The surface this nanobody came to cover on HigB, the mRNA-degrading toxin of a Pseudomonas HigAB toxin-antitoxin module, spanned several β-strands, the loops beside them and part of a helix near the N-terminus. All structures and binding outcomes here were computed, and none was measured.

Target: MHLLGRDKLGPLKGRDKGLDKWIVSWVSEVIHASWNDSADLLAQFPKAQQIASGIFRFCVVTGNYMIEVRVAFPQRVALITTLITIEESNGH

Starting nanobody: QVQLQESGGGTVQPGGSLKLSCSAAPELLIGIESMGWFRQAPGQEREFVAGIYWSGGVTYYADSVKGRFTISRDNAMNAVYLQMNSVKAEDTAVYYCAALKAKAGPPVIRLKRYWGQGTQVTVSS

Structure prediction before any mutation:
């Protein structure tokens, strides 16, 4: 896939060595992927969530981060649109 | 102050059905992103079961429950439901309602997760 918007990964870089390694691996996997449809994407990334047509959220290694990506399968484009952080509430 | 409260847990036979409910405090729904269900069996990590995005109502499921469980919502009751059909012994767990609420904070979207206290589901012959 043509991966665009990699600059949006900036806030994740340099925080943790395991996270940096995961980002390098994930970027490589996406660039070398040839997804024809959402089934191909979800087969490669079974923990990814399709939240709308052509919009996917990838779980980062820690589970406290997600990467939101817009995918145009015919054009073989994957655009990183947003980073998502999740924090726990003390509402228990 | 309880923000999420589960109900509907109990004992059910294999192949049976059960419906779980989660009530949300009205203030929690302001800025709500999604609601969903997680479960935790003894000695296991808490795992995702089902979720529903509040905008547009898109549903998503763990592979282990697809075709058997259905998540739904009722805006009038400020509630989400988990309809559990064709239950298996492996579905035995404490089921937790969860909510994701958006916080302001570009360039990174920040979500805050809230948990209910849990409801026990036991599948036994």
């Amino acid at each position: 896939m043509h991966l665009l918007g990699r600059d949006k990964l900036g806030p994740l870089k340099g925080r943790d060595k395991g996270l940096d390694k995961w980002i390098v691996s994930w970027v490589s996997e996406v660039i070398h992927a040839s997804w024809n449809d959402s089934a191909d994407l979800l087969a490669q990334f079974p923990k990814a969530q399709q939240i709308a047509s052509g919009i996917f959220r990838f779980c980062v290694v820690t589970g406290n981060y997600m990467i939101e990506v817009r995918v145009a399968f015919p054009q073989r484009v994957a655009l990183i649109t947003t980073l998502i952080t999740i924090e726990e509430s003390n509402g228990h | 102050q309880v923000q999420l409260q589960e109900s509907g847990g109990g004992t059910v036979q294999p192949g049976g059905s059960l419906k779980l409910s989660c009530s949300a405090a009205p203030e929690l729904l302001i800025g709500i992103e999604s609601m969903g269900w997680f479960r935790q069996a003894p000695g296991q990590e808490r795992e995702f079961v089902a979720g529903i995005y509040w905008s547009g109502g898109v549903t998503y499921y763990a592979d282990s429950v697809k075709g058997r469980f259905t998540i739904s919502r009722d805006n009038a009751m400020n509630a989400v439901y988990l309809q559990m059909n064709s239950v298996k012994a492996e579905d035995t767990a404490v089921y937790y309602c969860a909510a994701l609420k958006a916080k302001a904070g570009p360039p990174v979207i920040r979500l805050k997760r809230y948990w209910g206290q849990g409801t026990q589901v036991t599948v036994s012959s």

Residues were numbered sequentially along each chain, without an antibody numbering scheme. Each trial made substitutions in the current lead, the best design up to that point.

## Trial 1: L111V

L111V shortened a leucine in the binder's CDR3. Its contacts were unknown, since the starting design could not be placed reliably on HigB. For this variant, the interface was predicted to bind worse. Its placement was also uncertain, leaving no structural explanation.

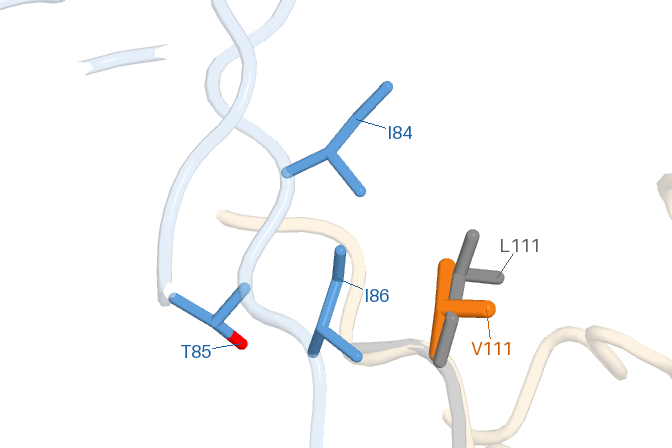
L111V near target I84, T85 and I86, with the old side chain gray, the new one orange and target residues blue. Each close-up shows one of several predicted models, with close polar atoms joined by dashes; the text follows the consensus of the predictions, so the two can differ.

## Trial 2: V108L+L111I

V108L+L111I exchanged two aliphatic CDR3 residues, neither with known contacts. Predicted binding went down. Again the model offered no dependable complex, and the effects of the two substitutions could not be separated.

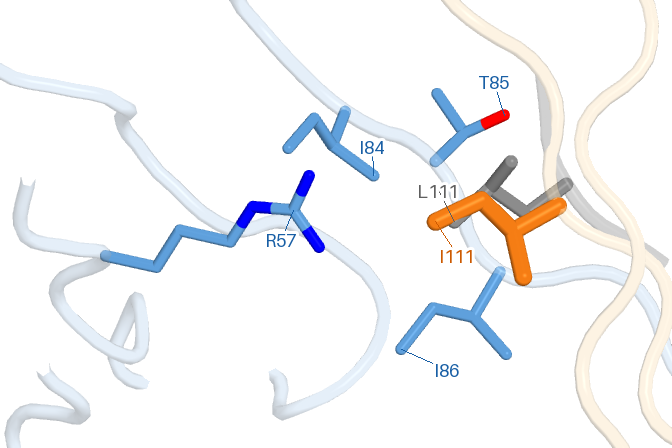
L111I near target R57 and I84 to I86.

## Trial 3: S55R

S55R put a long, positive side chain in place of a CDR2 serine whose contacts were unknown. Compared with the current lead, it was predicted to enhance affinity, and it was carried forward. The complex now had a credible arrangement, with binder R55 forming a salt bridge to target E68. That pairing probably outweighed any repulsion from nearby target R57.

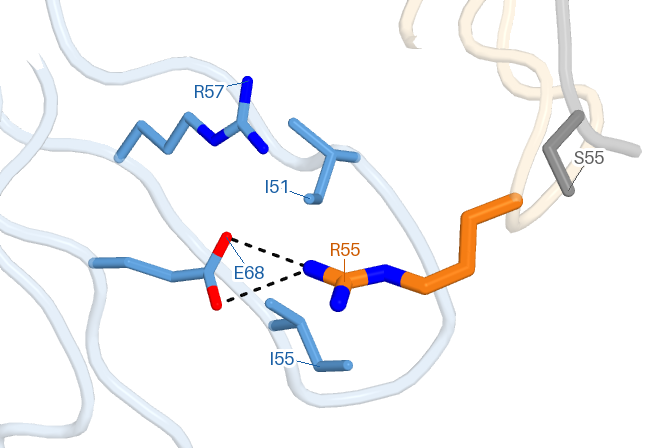
S55R with target I51, I55, R57 and E68.

## Trial 4: R113N

R113N replaced a CDR3 arginine that formed a salt bridge with target E88 and backbone hydrogen bonds with E87 and S89. The modelled interface bound about as well as before, so the lead stayed. The asparagine only grazed target I86 and S89, suggesting that the arginine's polar contacts had added little.

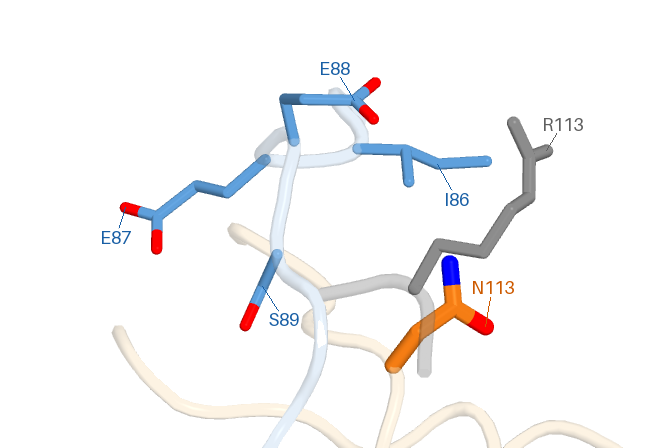
R113N with target I86 to S89.

## Trial 5: R55Q+L100W+L111T

R55Q+L100W+L111T altered the binder's partner for target E68 and two CDR3 leucines. Both leucines lay against target I86, while L111 also touched I84 and made backbone hydrogen bonds with T85 and E87. Computed binding fell sharply, and no reliable complex emerged. Lost charge, added bulk at 100 or added polarity at 111 could each have contributed.

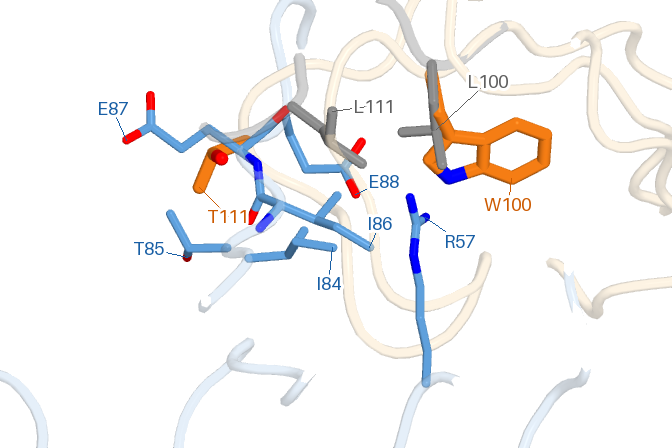
L111T and L100W laid onto the earlier design's pose, near target R57 and I84 to E88.

## Trial 6: R55L+I109M+L111M

R55L+I109M+L111M changed the arginine paired with target E68, the leucine resting on target I84 and I86, and binder I109, which touched target T82 and hydrogen-bonded through its backbone to L83 and T85. The combination was predicted to reduce affinity, and its placement was uncertain. Leucine could not form the salt bridge, and flexible methionines may have supported the CDR3 strand less well.

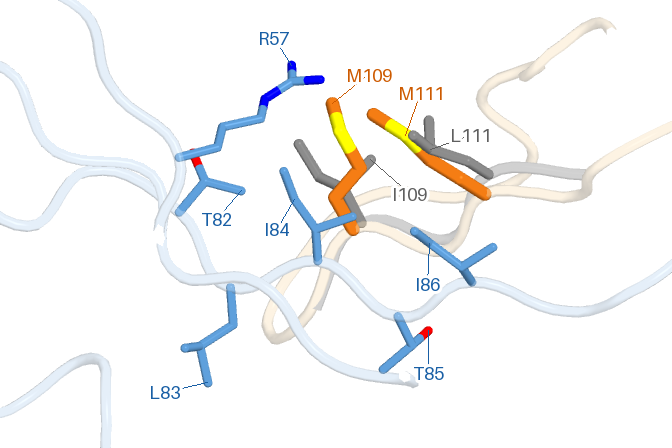
L111M and I109M near target R57 and T82 to I86.

## Trial 7: V108M+R110K

V108M+R110K changed a CDR3 valine touching target P11, L83, I84 and T85, and an arginine lying against T85. The interface was predicted to bind much as before, and neither substitution was kept. The methionine traded target P11 for Y65, while the lysine still met T85, which looked like an even exchange.

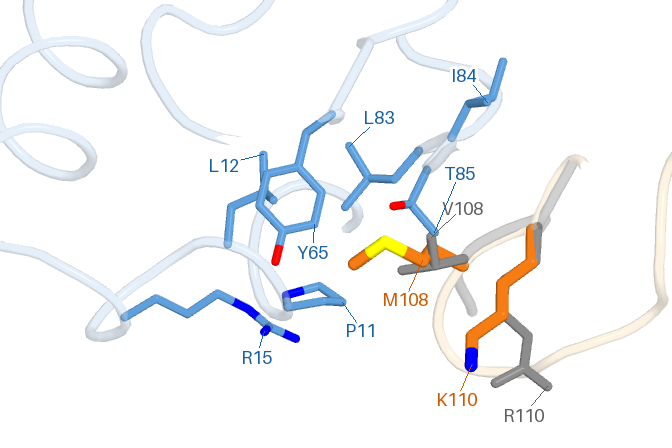
V108M and R110K with target P11, Y65 and L83 to T85.

## Trial 8: Y60R+P107A+L111Q

Y60R+P107A+L111Q replaced a CDR2 tyrosine that brushed target Q49, a CDR3 proline against target P11, and the leucine on target I84 and I86. Expected binding went down, and the variant could not be positioned with confidence. A polar amide between isoleucines was one plausible cost, and losing the proline's rigidity was another.

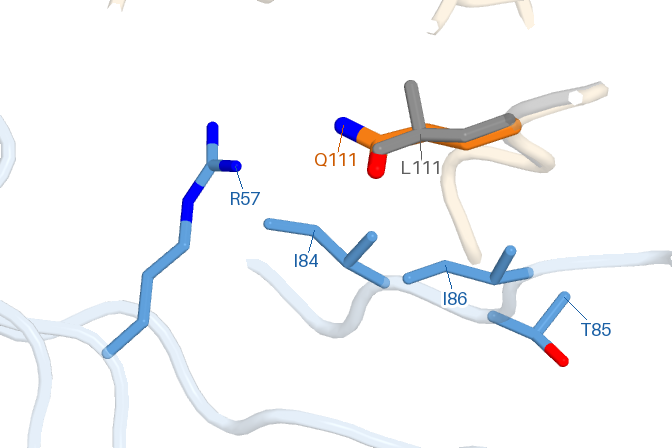
L111Q near target R57 and I84 to I86.

## Trial 9: L111S+K112Q+R113N

L111S+K112Q+R113N rewrote a CDR3 stretch in which L111 contacted target I84 to E87, K112 touched S89, and R113 bonded to E87, E88 and S89. Against the current lead, it was predicted to reduce affinity greatly, and no trustworthy structure resulted. Since R113N alone had been tolerated, suspicion fell on the other two substitutions, particularly the loss of leucine's nonpolar bulk.

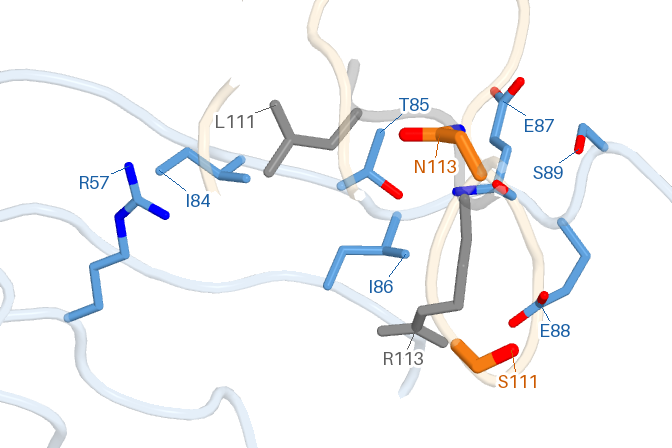
L111S and R113N laid onto the earlier design's pose, near target R57 and I84 to S89.

## Trial 10: E33D+V108M+I109V

E33D+V108M+I109V shortened the CDR1 glutamate paired with target R57 and changed the CDR3 residues that together covered target P11 and T82 to T85. The modelled interface bound far better, and this variant became the current lead.

Binder D33 kept the salt bridge, V109 kept the isoleucine's contacts, and M108 again exchanged target P11 for Y65. Elsewhere, binder R55 reached target I55 and binder R110 reached target E87, while binder R113 lost its bridge to target E88. The nanobody may have seated differently, but this trial could not apportion the credit.

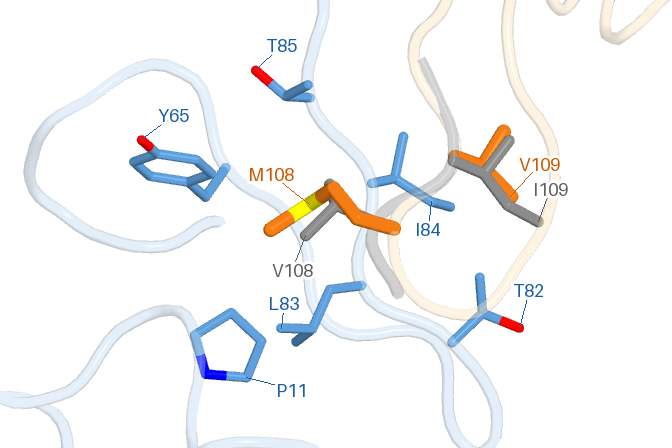
V108M and I109V with target P11, Y65 and T82 to T85.

## Trial 11: M108I+R113Y

M108I+R113Y replaced the methionine against target Y65 and L83 to T85, and the arginine that by now only skimmed target I86 and S89. Predicted binding went up, and both substitutions were carried forward. Binder I108 touched target P11 while retaining the methionine's partners, and binder Y113 settled against target I86 as L111 left it. Fuller nonpolar coverage at either site may have helped.

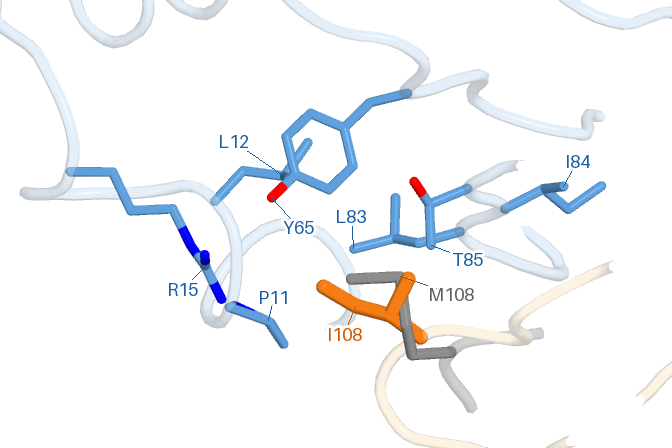
M108I with target P11, Y65 and L83 to T85.

## Trial 12: G56N

G56N added a side chain to a CDR2 glycine that lightly touched target I51 and A52. It was predicted to reduce affinity by a large margin. The asparagine pressed against target A52, and binder V58 lost contact with target Q50. Glycine may have allowed a close approach or backbone turn that asparagine could not.

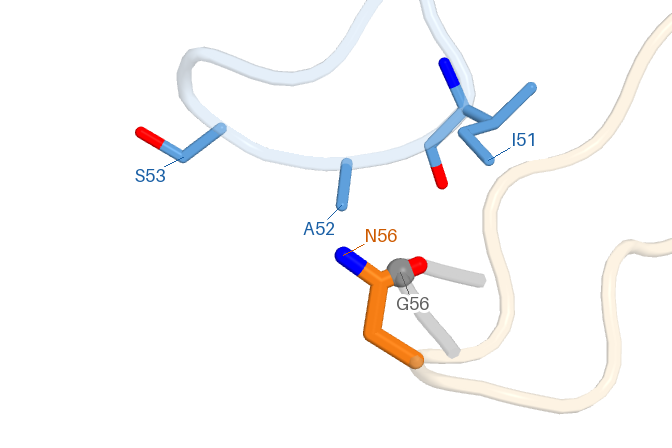
G56N with target I51, A52 and S53.

## Trial 13: Y53F

Y53F removed the hydroxyl from a CDR2 tyrosine that hydrogen-bonded to target Q49 and rested on I51. The computed interface bound about equally well, and the tyrosine stayed. Phenylalanine lay against both target residues, so the ring probably mattered more than the hydrogen bond.

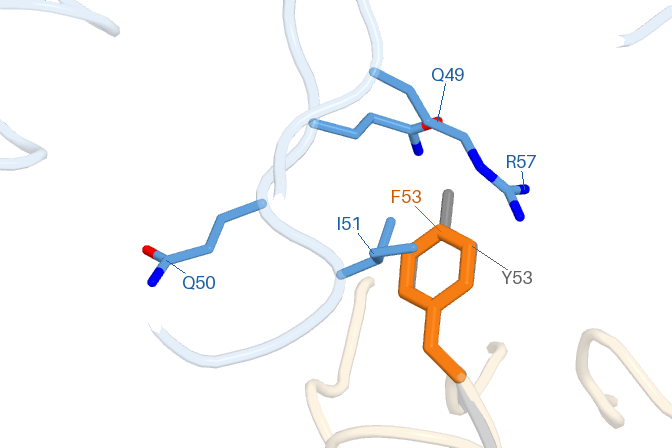
Y53F with target Q49 to I51 and R57.

## Trial 14: R110K

R110K changed a CDR3 arginine that touched target T85 and formed a salt bridge with E87. Predicted binding stayed put, as did the lead. Lysine touched both residues without the bridge, which therefore seemed dispensable. Binder V58 again lost target Q50, so that loss alone was unlikely to explain the G56N result.

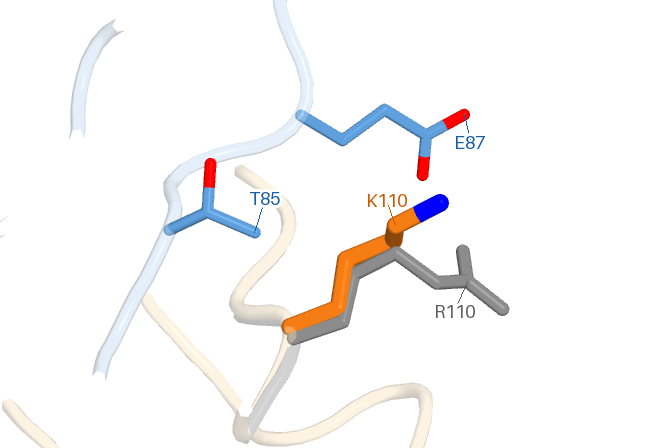
R110K with target T85 and E87.

## Trial 15: Y53F+G56D+L111D

Y53F+G56D+L111D changed the tyrosine on target Q49 and I51, the glycine beside I51 and A52, and the leucine that touched I84 and backbone-bonded to T85 and E87. The set was predicted to reduce affinity severely, and no dependable complex was obtained. Y53F had been tolerated alone, so the likelier causes were replacing the glycine and placing a charge against a target isoleucine.

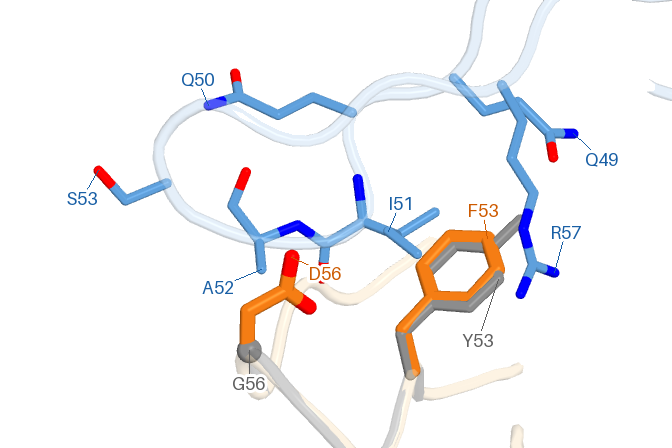
Y53F and G56D laid onto the earlier design's pose, near target Q49 to S53 and R57.

## Trial 16: D33E

D33E restored the original glutamate where the binder's aspartate paired with target R57. The interface was predicted to bind worse. The salt bridge survived and binder L111 regained target I86, so the contacts did not explain the decline. The shorter acid perhaps held the bridge with less strain, and E33D had probably contributed to the gain in trial 10.

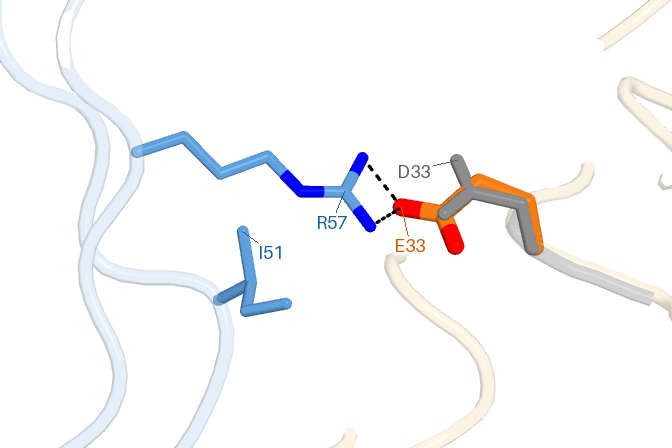
D33E with target I51 and R57.

## Trial 17: R110L

R110L removed the charge from the arginine that lay on target T85 and bridged to E87. Expected binding held roughly steady, and the arginine was retained. Leucine touched both residues, and binder L111 regained target I86. As with lysine, side-chain contact without a salt bridge appeared sufficient.

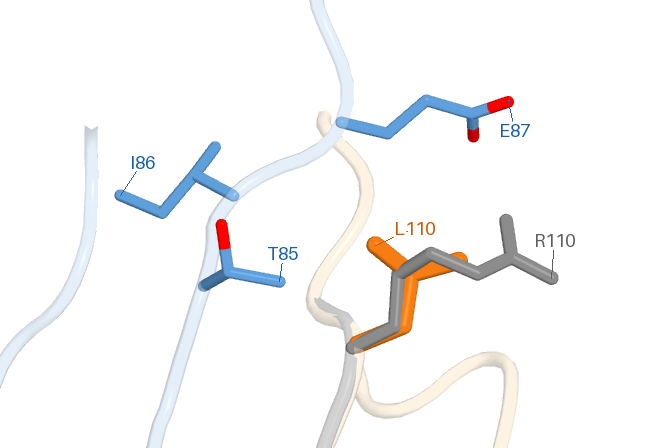
R110L with target T85 to E87.

## Trial 18: L100F+L111S

L100F+L111S replaced the binder leucine against target I86 and the one that touched I84 and backbone-bonded to T85 and E87. The pair was predicted to reduce affinity greatly, leaving the placement unresolved. Serine may have left target I84 poorly covered, or the ring at 100 may have crowded the interface.

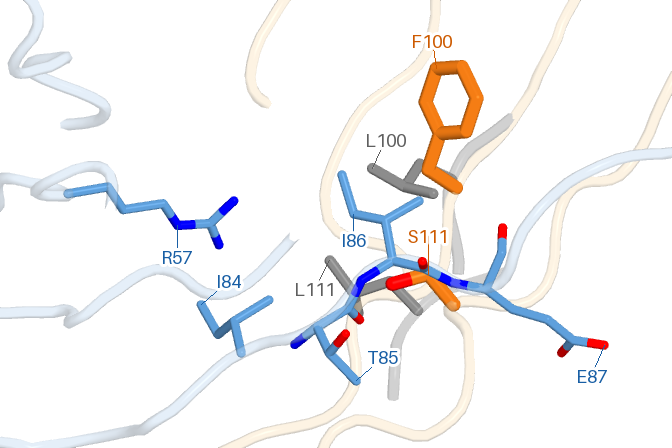
L111S and L100F laid onto the earlier design's pose, near target R57 and I84 to E87.

## Trial 19: D33Q

D33Q put a neutral amide in place of the binder's acid paired with target R57. The modelled interface bound worse. Glutamine made a hydrogen bond to R57 instead of a salt bridge, and binder V58 and R110 lost their packing against target Q50 and E87, respectively. With D33E, this suggested that length mattered here, and possibly charge too.

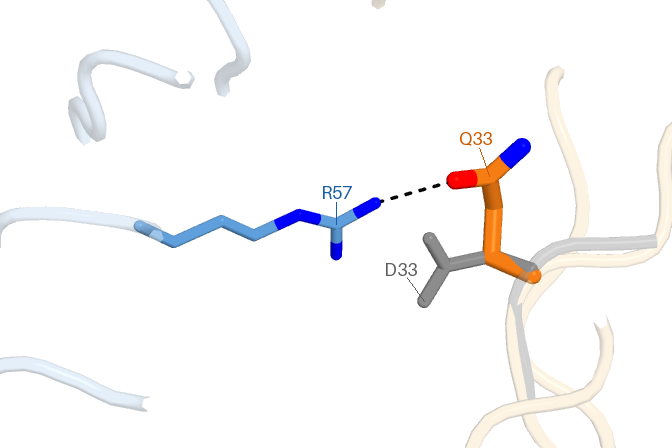
D33Q with target R57.

## What the target wanted

The best design came from trial 11. It carried E33D+S55R+V108I+I109V+R113Y, had a confidently modelled interface and was predicted to bind far better than the start.

Final nanobody: QVQLQESGGGTVQPGGSLKLSCSAAPELLIGIDSMGWFRQAPGQEREFVAGIYWRGGVTYYADSVKGRFTISRDNAMNAVYLQMNSVKAEDTAVYYCAALKAKAGPPIVRLKYYWGQGTQVTVSS

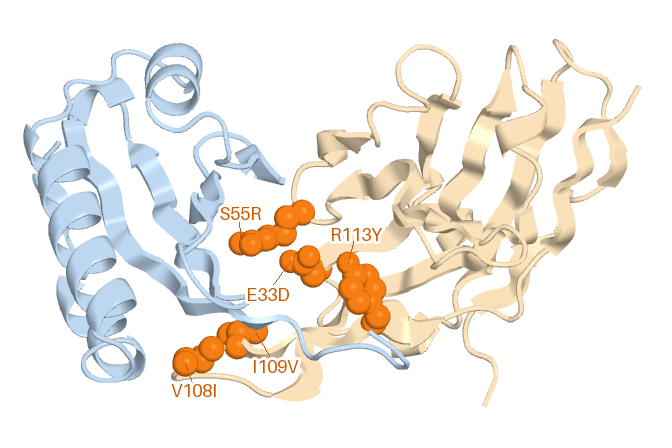
The whole final complex, with the target pale blue, the binder pale orange and side chains that differ from the start as orange spheres.

The predictions favored a CDR3 running along the target strand, with binder 109 and 111 making backbone hydrogen bonds to target L83, T85 and E87. Nonpolar side chains covered this region: isoleucine at 108 against target P11, Y65 and L83 to T85, valine at 109 against T82, leucine at 111 against I84, and L100 and Y113 against I86. Every variant that replaced L111 fared worse, although most carried other substitutions too.

Beside the strand, the predictions favored aspartate at binder 33 for target R57, arginine at 55 for target E68, and glycine at 56 near target A52. Either aromatic ring tested at binder 53 served against target I51, while the salt bridges from binder 110 and 113 appeared optional. The changes to avoid were lengthening or neutralizing D33, adding a side chain at 56, replacing L111 and, less certainly, giving up R55 or enlarging L100.